The binder covers a helical surface of chorismate mutase from Methanomicrobiales, where small and nonpolar side chains lie between charged ones. It is a 122-residue nanobody, with three variable loops, CDR1 to CDR3, on a supporting framework. All structures and outcomes here come from computation, and none has been checked by experiment.

Target sequence: MTLQELRGEIEAVDREILRLFRARMDIAVRIAEEKAALGLPTRDSERAGTVLSGVGVQAEALGLDPDLVREIFSILIRMSEDLQDRKRG

Starting binder sequence: QVQLAESGGGLVQAGGSLRLSCAASGRTDSLDAMGWFRQAPGKERDFVAGIIIDLGLTYYADSVKGRFTITRDNYKNTLYLQMDSLKPEDTAVYYCKGTTYDRYSRTFSDVWGQGTLVTVSS

The two are predicted to dock like this:
Amino acid sequence: MTLQELRGEIEAVDREILRLFRARMDIAVRIAEEKAALGLPTRDSERAGTVLSGVGVQAEALGLDPDLVREIFSILIRMSEDLQDRKRG
Amino acid sequence: QVQLAESGGGLVQAGGSLRLSCAASGRTDSLDAMGWFRQAPGKERDFVAGIIIDLGLTYYADSVKGRFTITRDNYKNTLYLQMDSLKPEDTAVYYCKGTTYDRYSRTFSDVWGQGTLVTVSS
Repeated sequence: MTLQELRGEIEAVDREILRLFRARMDIAVRIAEEKAALGLPTRDSERAGTVLSGVGVQAEALGLDPDLVREIFSILIRMSEDLQDRKRG
Repeated sequence: QVQLAESGGGLVQAGGSLRLSCAASGRTDSLDAMGWFRQAPGKERDFVAGIIIDLGLTYYADSVKGRFTITRDNYKNTLYLQMDSLKPEDTAVYYCKGTTYDRYSRTFSDVWGQGTLVTVSS
């Protein structure tokens, strides 16, 4: 398999990752709408810690670096929280 | 600070079973996840099984799925690994790992036990 073909394969994977980021953002907005209906705050540091702990263990099971995966998911959480704040404001 | 102590290792024939224990002490309320890793001679430490404490969700390496079961006793702060249908390839030092989360600094830290040897003979 050539380098060019491998780069094409990783680019296809990147497009799927981006699609999943969009899907995650949409779900996060729906969760925030349910929290608002229940009178719950948008940010929940206990829940964020639970999510990050979970992706860490899953990263280990997949042979990925758990620290780096937690960093990626921290960014994803921040992205969804920022969007939720804009829609509320 | 959290301390972990493994026990239950030993010599067993292929096809046999062992149950490993990992007793947690100290600030155990800071534990978010626990797991088992193993290191065979001349190899790197590999993931075996993990549990997310608050959710009770479990994960397994493909090589042990269906043979090993991870459980936790919340009252005793003890993690277990039930190992059934053991193979010579399972021979390794087994390490307990705990992952703590400090919500103040937003940092994860790992703590390891000293390991317990499991030897599976043909």

Residues are numbered sequentially along each chain, not by an antibody scheme. Every substitution is in the binder, and each mutant is built on and compared with the baseline, the best design so far.

What happens with A to R at position 33 in CDR1 and I to F at position 52 in CDR2? The alanine grazes target S53 and V57, and the isoleucine packs against target G54 and V57.

Result: Predicted affinity falls sharply, and no reliable binding pose emerges. Both replacements are bulkier and may not fit so close to the helix.

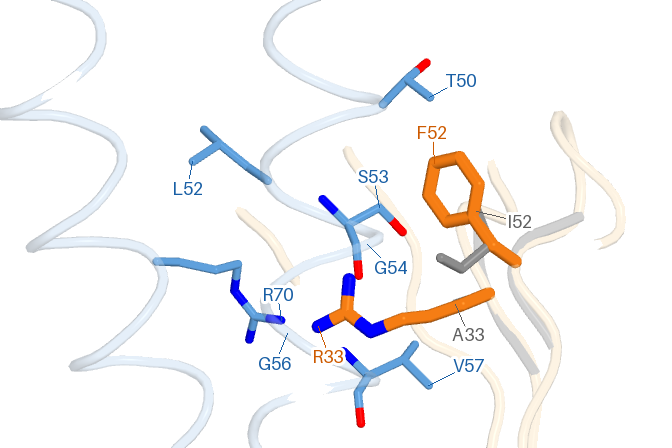
Binder A33R and I52F overlaid on the baseline pose near target S53, G54 and V57, with old side chains gray, new ones orange and target residues blue. Throughout, dashed lines are the polar contacts of just the one model drawn; the text goes by what most predictions agree on, which may be fewer bonds.

How does the binder take G to R at position 50 and L to Y at position 55? In CDR2, the glycine lightly touches target V57 and the leucine rests on target T50.

Result: There is a large fall in predicted affinity, with no dependable pose. Arginine may need room that glycine leaves for the target, though the tyrosine could contribute.

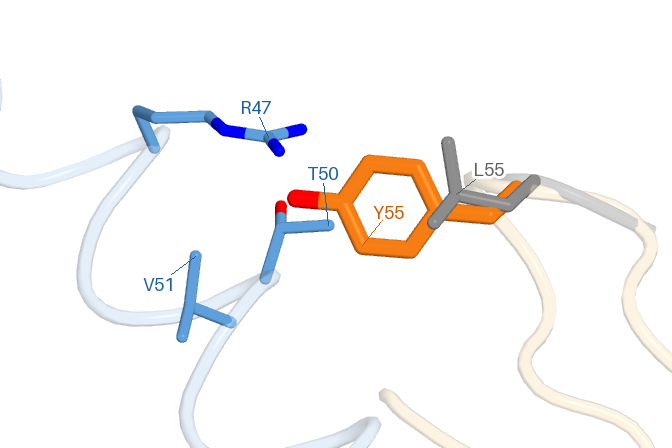
Binder L55Y overlaid on the baseline pose beside target R47, T50 and V51.

What about A to T at position 33 with F to D at position 108? The alanine brushes target S53 and V57, while the CDR3 phenylalanine lies against target L52, S53 and R70.

Result: Predicted affinity falls steeply, and the binder cannot be placed with confidence. A short, charged aspartate is probably a poor substitute for a ring covering leucine, but the threonine's share is unknown.

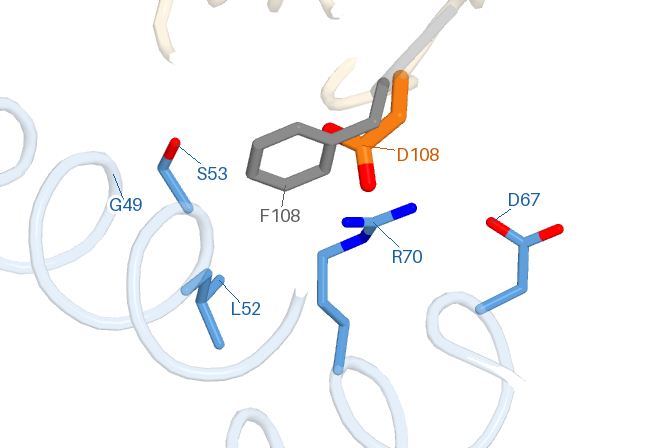
Binder F108D overlaid on the baseline pose near target L52, S53 and R70.

What follows from Y to M at position 59 and Y to W at position 101? The first tyrosine, in CDR2, packs on target V57 and Q58 and hydrogen-bonds to Q58; the second, in CDR3, covers target G49.

Result: Predicted affinity falls. Methionine keeps the packing and reaches target A61 but lacks the hydrogen bond. Tryptophan still covers G49 and bonds to the backbone of target S45. Elsewhere, binder L55 leaves target T50 and binder D110 nears target D67, so lost packing and charge repulsion may outweigh the gains.

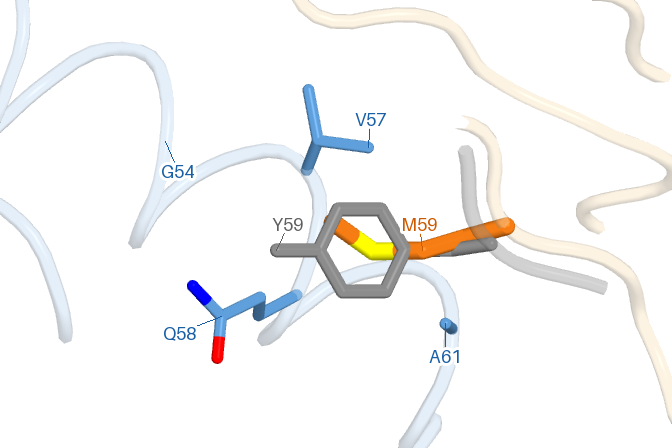
Binder Y59M with target V57, Q58 and A61.

What do I to L at position 51 and D to A at position 54 do? These CDR2 residues only skim target V57 and T50, respectively.

Result: Predicted affinity is essentially unchanged, so the baseline stays. The replacements make the same faint contacts, suggesting that neither side chain contributes much in this design.

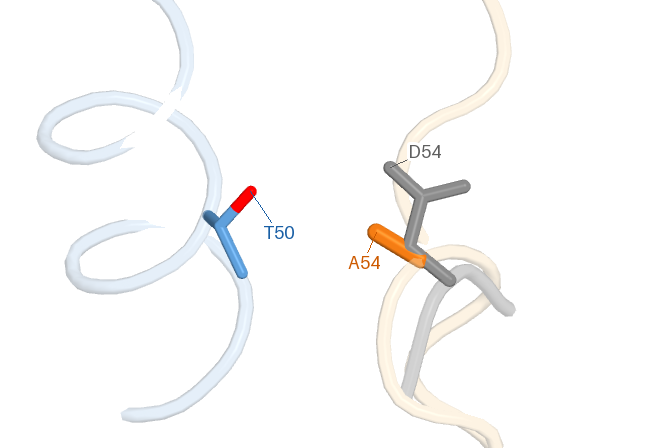
Binder D54A beside target T50.

How does the binder respond to D to E at position 54 and L to E at position 55? The aspartate grazes target T50, and the leucine packs against it.

Result: Predicted affinity holds about level, and neither substitution is kept. Binder E54 makes no lasting contact, while binder E55 stays on T50 and forms a salt bridge with target R47. Exposed charge pairs often yield little because water competes for both partners, which may apply here.

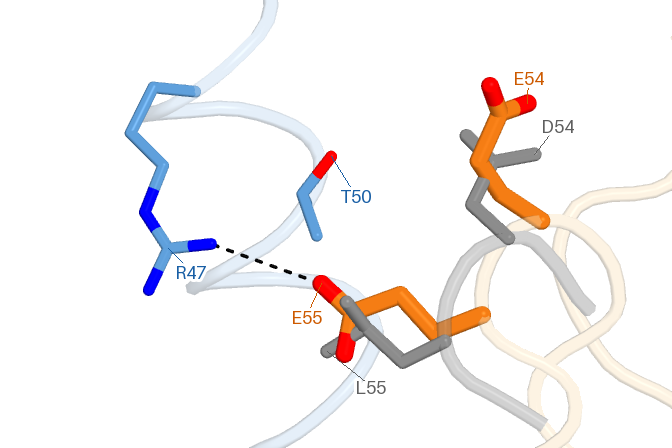
Binder D54E and L55E near target R47 and T50.

What comes of L to Q at position 55 and Y to Q at position 59? The leucine lies on target T50; the tyrosine covers target V57 and Q58, hydrogen-bonding to the latter.

Result: This mutant's predicted affinity falls. The glutamines keep the packing partners, but the hydrogen bond disappears. A polar amide at binder position 59 may cover valine less well than a ring does, although the two substitutions cannot be separated.

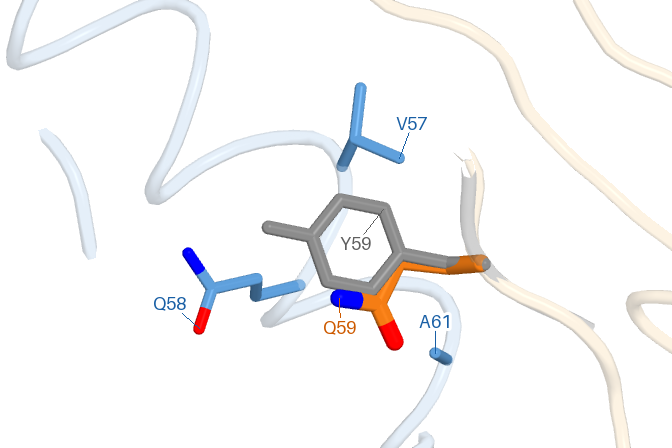
Binder Y59Q with target V57, Q58 and A61.

What about Y to R at position 59 and R to F at position 103? The tyrosine sits on target V57 and Q58, and the CDR3 arginine forms a salt bridge with target E46.

Result: Predicted affinity falls a long way, leaving no trustworthy pose. Putting a charge beside valine could be costly, as could removing one near glutamate.

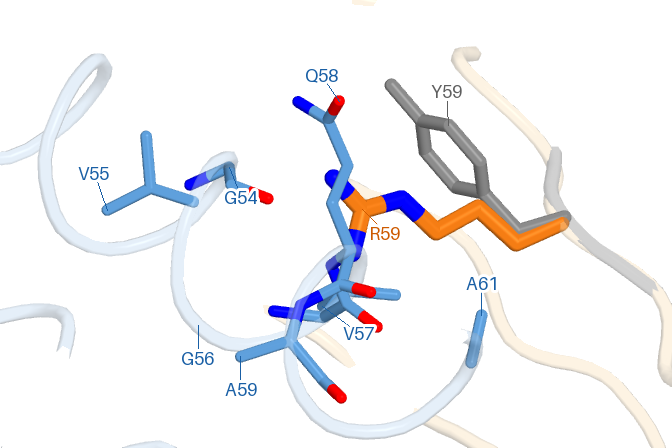
Binder Y59R overlaid on the baseline pose near target V57, Q58 and A61.

What happens with I to H at position 51 and Y to I at position 59? The isoleucine has slight contact with target V57; the tyrosine packs on it and bonds to target Q58.

Result: Predicted affinity scarcely moves, and the baseline stands. Histidine makes no steady contact, and the new isoleucine packs only on Q58. The tyrosine's hydrogen bond therefore seems dispensable, and its loss alone is unlikely to explain the earlier falls.

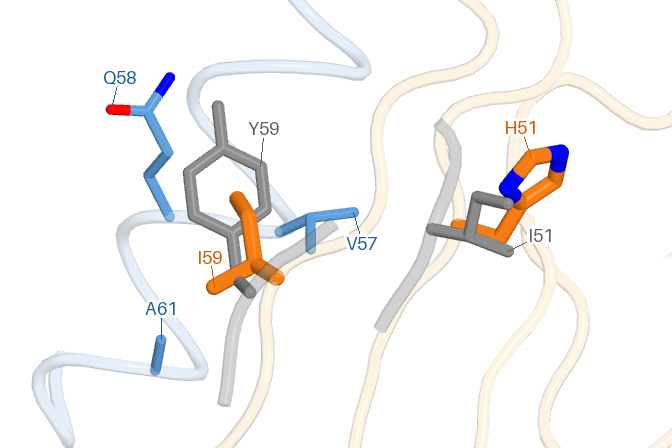
Binder I51H and Y59I near target V57, Q58 and A61.

How do K to Y at position 97 and F to E at position 108 fare? In CDR3, the lysine forms a salt bridge with target E60, and the phenylalanine covers target L52, S53 and R70.

Result: A steep fall in predicted affinity comes with no credible pose. The mutant gives up both a positive charge and an aromatic ring, and either might be responsible.

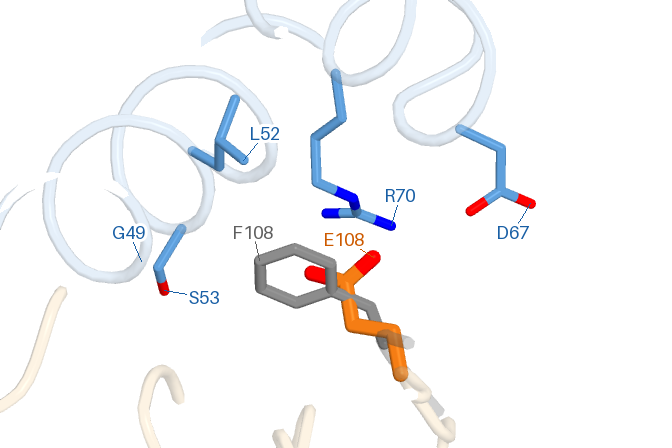
Binder F108E overlaid on the baseline pose near target L52, S53 and R70.

And G to L at position 50 with F to E at position 108? The glycine just reaches target V57, while the ring packs against target L52, S53 and R70.

Result: Predicted affinity falls heavily, again without a reliable pose. Acids at binder position 108 repeatedly accompany losses despite the nearby target R70, hinting that nonpolar packing matters more there. The leucine may also crowd the interface.

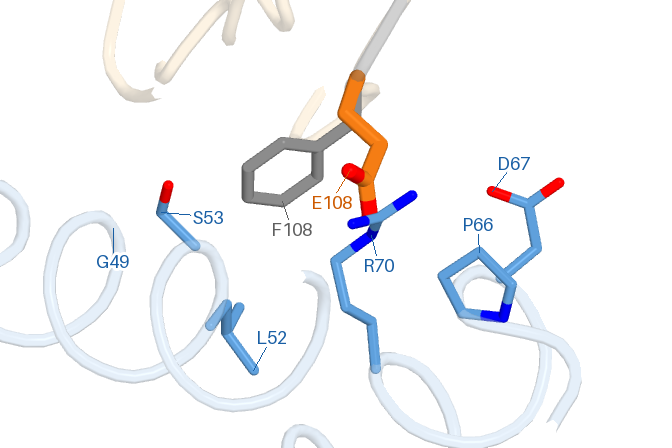
Binder F108E overlaid on the baseline pose near target L52, P66 and R70.

What do D to R at position 32 and I to V at position 52 bring? The CDR1 aspartate rests on target S53, and the isoleucine on target G54 and V57.

Result: Predicted affinity rises, and this mutant becomes the baseline. Binder R32 forms a salt bridge with target E46, and the valine adds target S53 to its packing. Binder Y101 and R106 gain hydrogen bonds to target S45, and R106 pairs with target E81. Better charge matching and a closer fit from the smaller valine are both plausible causes.

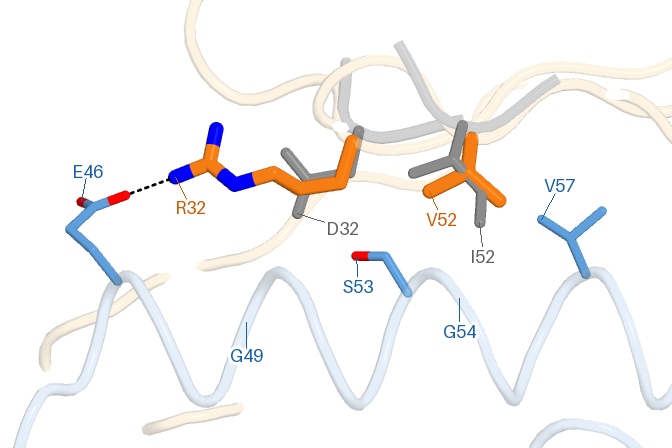
Binder D32R and I52V with target E46, S53, G54 and V57.

What follows from D to E at position 54 and K to N at position 97? In this baseline the aspartate hydrogen-bonds to target T50, and the lysine pairs with target E60.

Result: Predicted affinity falls sharply. Glutamate keeps the bond to T50 and packs against it, but asparagine has no lasting contact. Binder V52 also loses target S53, and binder R106 its bond to target S45. Since glutamate at 54 is tolerated in an earlier mutant, the missing lysine salt bridge is the likelier cause.

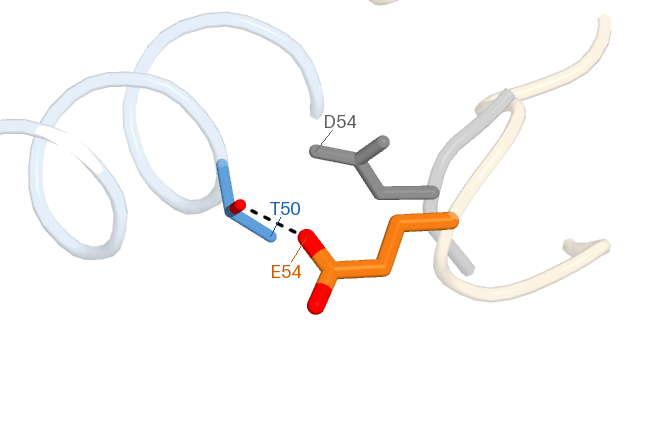
Binder D54E beside target T50.

What about G to N at position 50 and R to Y at position 103? The glycine skims target V57; the arginine packs and pairs with target E46, and its backbone bonds to target S45.

Result: The fall in predicted affinity is large, and the pose is uncertain. Crowding at binder position 50 would fit the earlier mutants, but so would a cost for losing the arginine.

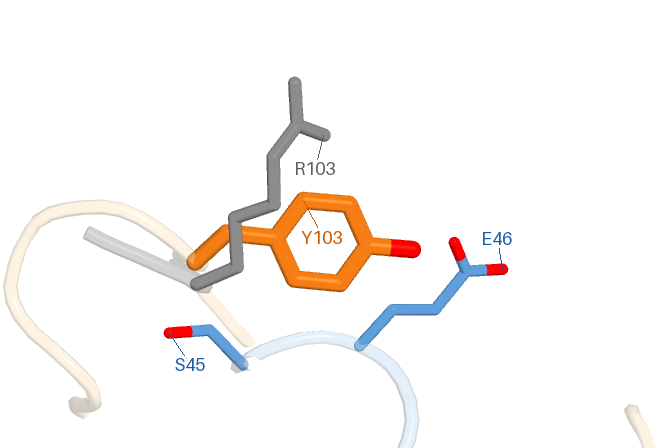
Binder R103Y near target S45 and E46.

How does the binder take D to L at position 54 and R to L at position 106? The aspartate bonds to target T50, while the CDR3 arginine bonds to target S45 and pairs with target E81.

Result: Predicted affinity falls markedly. The leucines merely brush T50 and S45, respectively. Neither can make side-chain hydrogen bonds or salt bridges, so the combined loss of polar contacts may be the reason.

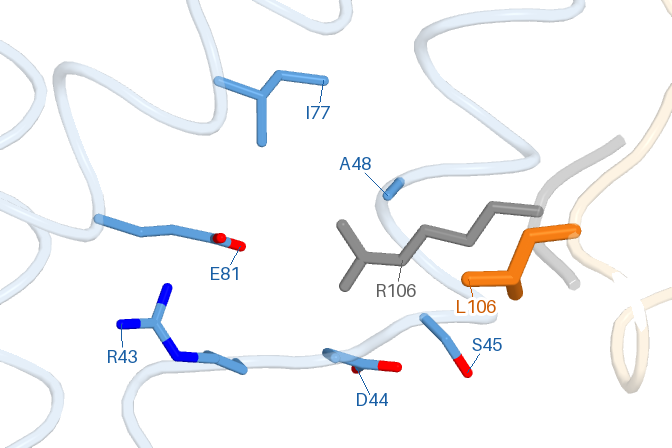
Binder R106L near target S45 and E81.

What happens with L to F at position 55 and Y to M at position 101? The leucine packs on target T50; the tyrosine covers target G49 and bonds to the target backbone at S45.

Result: Predicted affinity stays about the same, and the baseline is retained. Both replacements preserve the packing, though the backbone bond goes. Binder R32 gains contacts with target G49 and T50, while binder R106 loses target S45 and E81, so gains and losses may cancel.

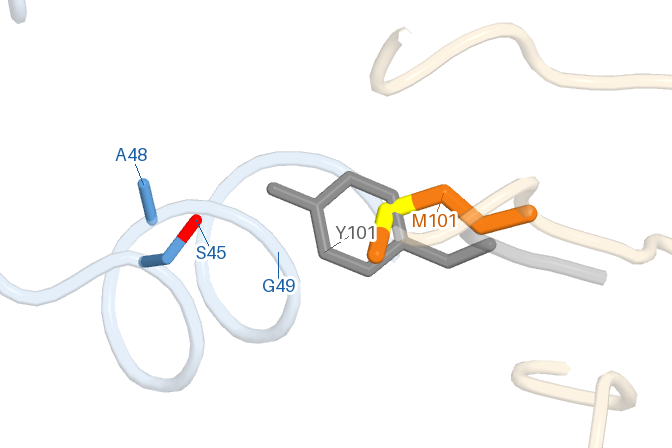
Binder Y101M with target S45, A48 and G49.

What comes of D to P at position 54 and Y to I at position 101? The aspartate bonds to target T50, and the tyrosine contacts target S45 and G49.

Result: Here predicted affinity falls. Neither new residue holds a steady contact, binder R32 loses its salt bridge to target E46, and binder R106 its bond to target S45. Proline restricts the backbone and may reshape CDR2, though the branched isoleucine could also fit poorly.

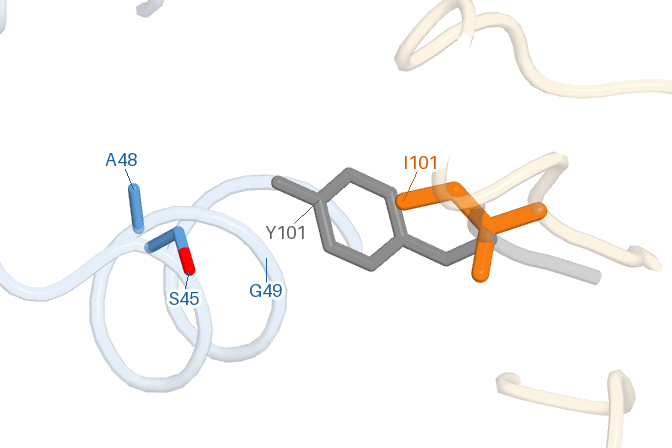
Binder Y101I with target S45, A48 and G49.

How do G to L at position 50 and V to I at position 52 fare? The glycine grazes target V57, and the valine packs on target S53, G54 and V57.

Result: Predicted affinity falls steeply. Leucine packs on target V57 and E60, but isoleucine misses S53. Binder F47 loses target E60, binder L55 loses target T50, and binder Y59 no longer bonds to target Q58. The added bulk probably wedges neighbouring residues away from the helix.

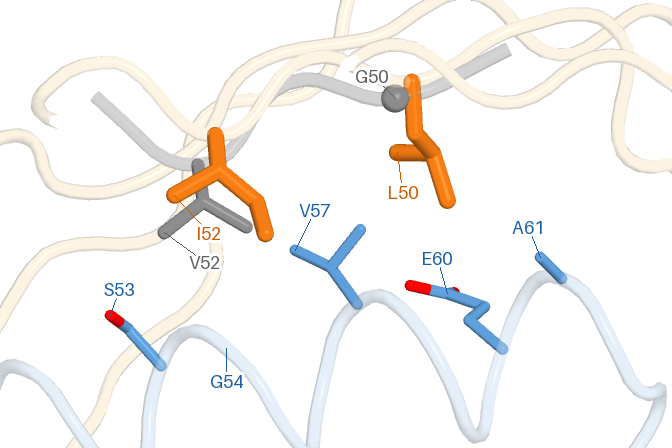
Binder G50L and V52I near target S53, V57 and E60.

What do D to S at position 29 and Y to Q at position 101 do? The CDR1 aspartate has no steady target contact; the tyrosine covers target G49 and bonds to the backbone of target S45.

Result: Predicted affinity rises, and both substitutions join the baseline. Serine makes no steady contact and glutamine only grazes G49, on which binder R32 now packs. Binder R103 loses target E46, and binder R106 its bond to target S45. The contacts do not readily explain the gain.

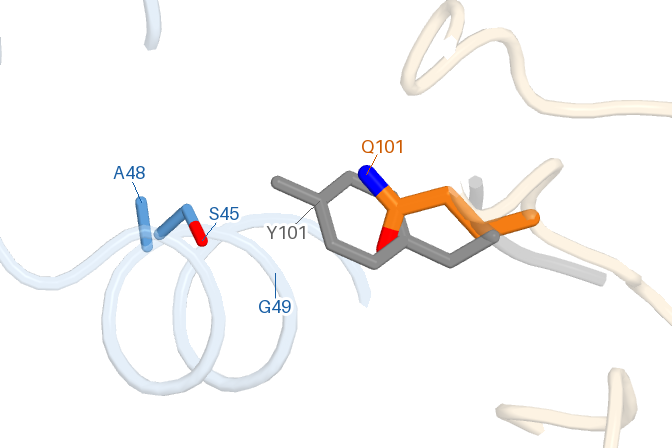
Binder Y101Q with target S45, A48 and G49.

The best design overall carries D to S at position 29, D to R at 32, I to V at 52 and Y to Q at 101. Its predicted affinity is far above the starting binder's, and its modelled interface is moderately confident.

Final binder sequence: QVQLAESGGGLVQAGGSLRLSCAASGRTSSLRAMGWFRQAPGKERDFVAGIVIDLGLTYYADSVKGRFTITRDNYKNTLYLQMDSLKPEDTAVYYCKGTTQDRYSRTFSDVWGQGTLVTVSS

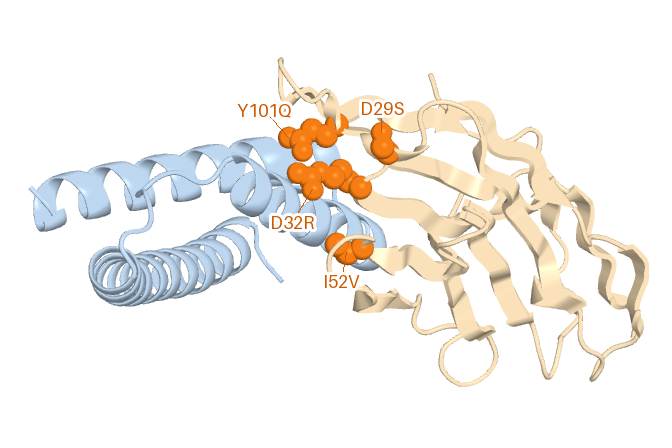
The final complex, with the target pale blue, the binder pale orange and side chains that differ from the start as orange spheres.

For this target, the predictions favor a close fit to the helix, with glycine at binder position 50 and a compact valine at 52 against target S53, G54 and V57. They favor a positive binder K97 opposite target E60, and an aromatic binder F108 over target L52, S53 and R70. Binder F37 and F47, never varied, add framework packing at target E60. Binder R32 covers target G49, D54 bonds to target T50, and Y59 lies on target V57 and Q58, where isoleucine also appears tolerable. Binder positions 51 and 55 accept some variety, and 101 needs no ring.

The substitutions to avoid are larger side chains at binder positions 33, 50 and 52, acids at 108 and neutral residues at 97. Replacing binder R103 or R106 also accompanies large predicted losses, although their contacts come and go. Because every mutant changes two residues, each of these preferences remains an inference.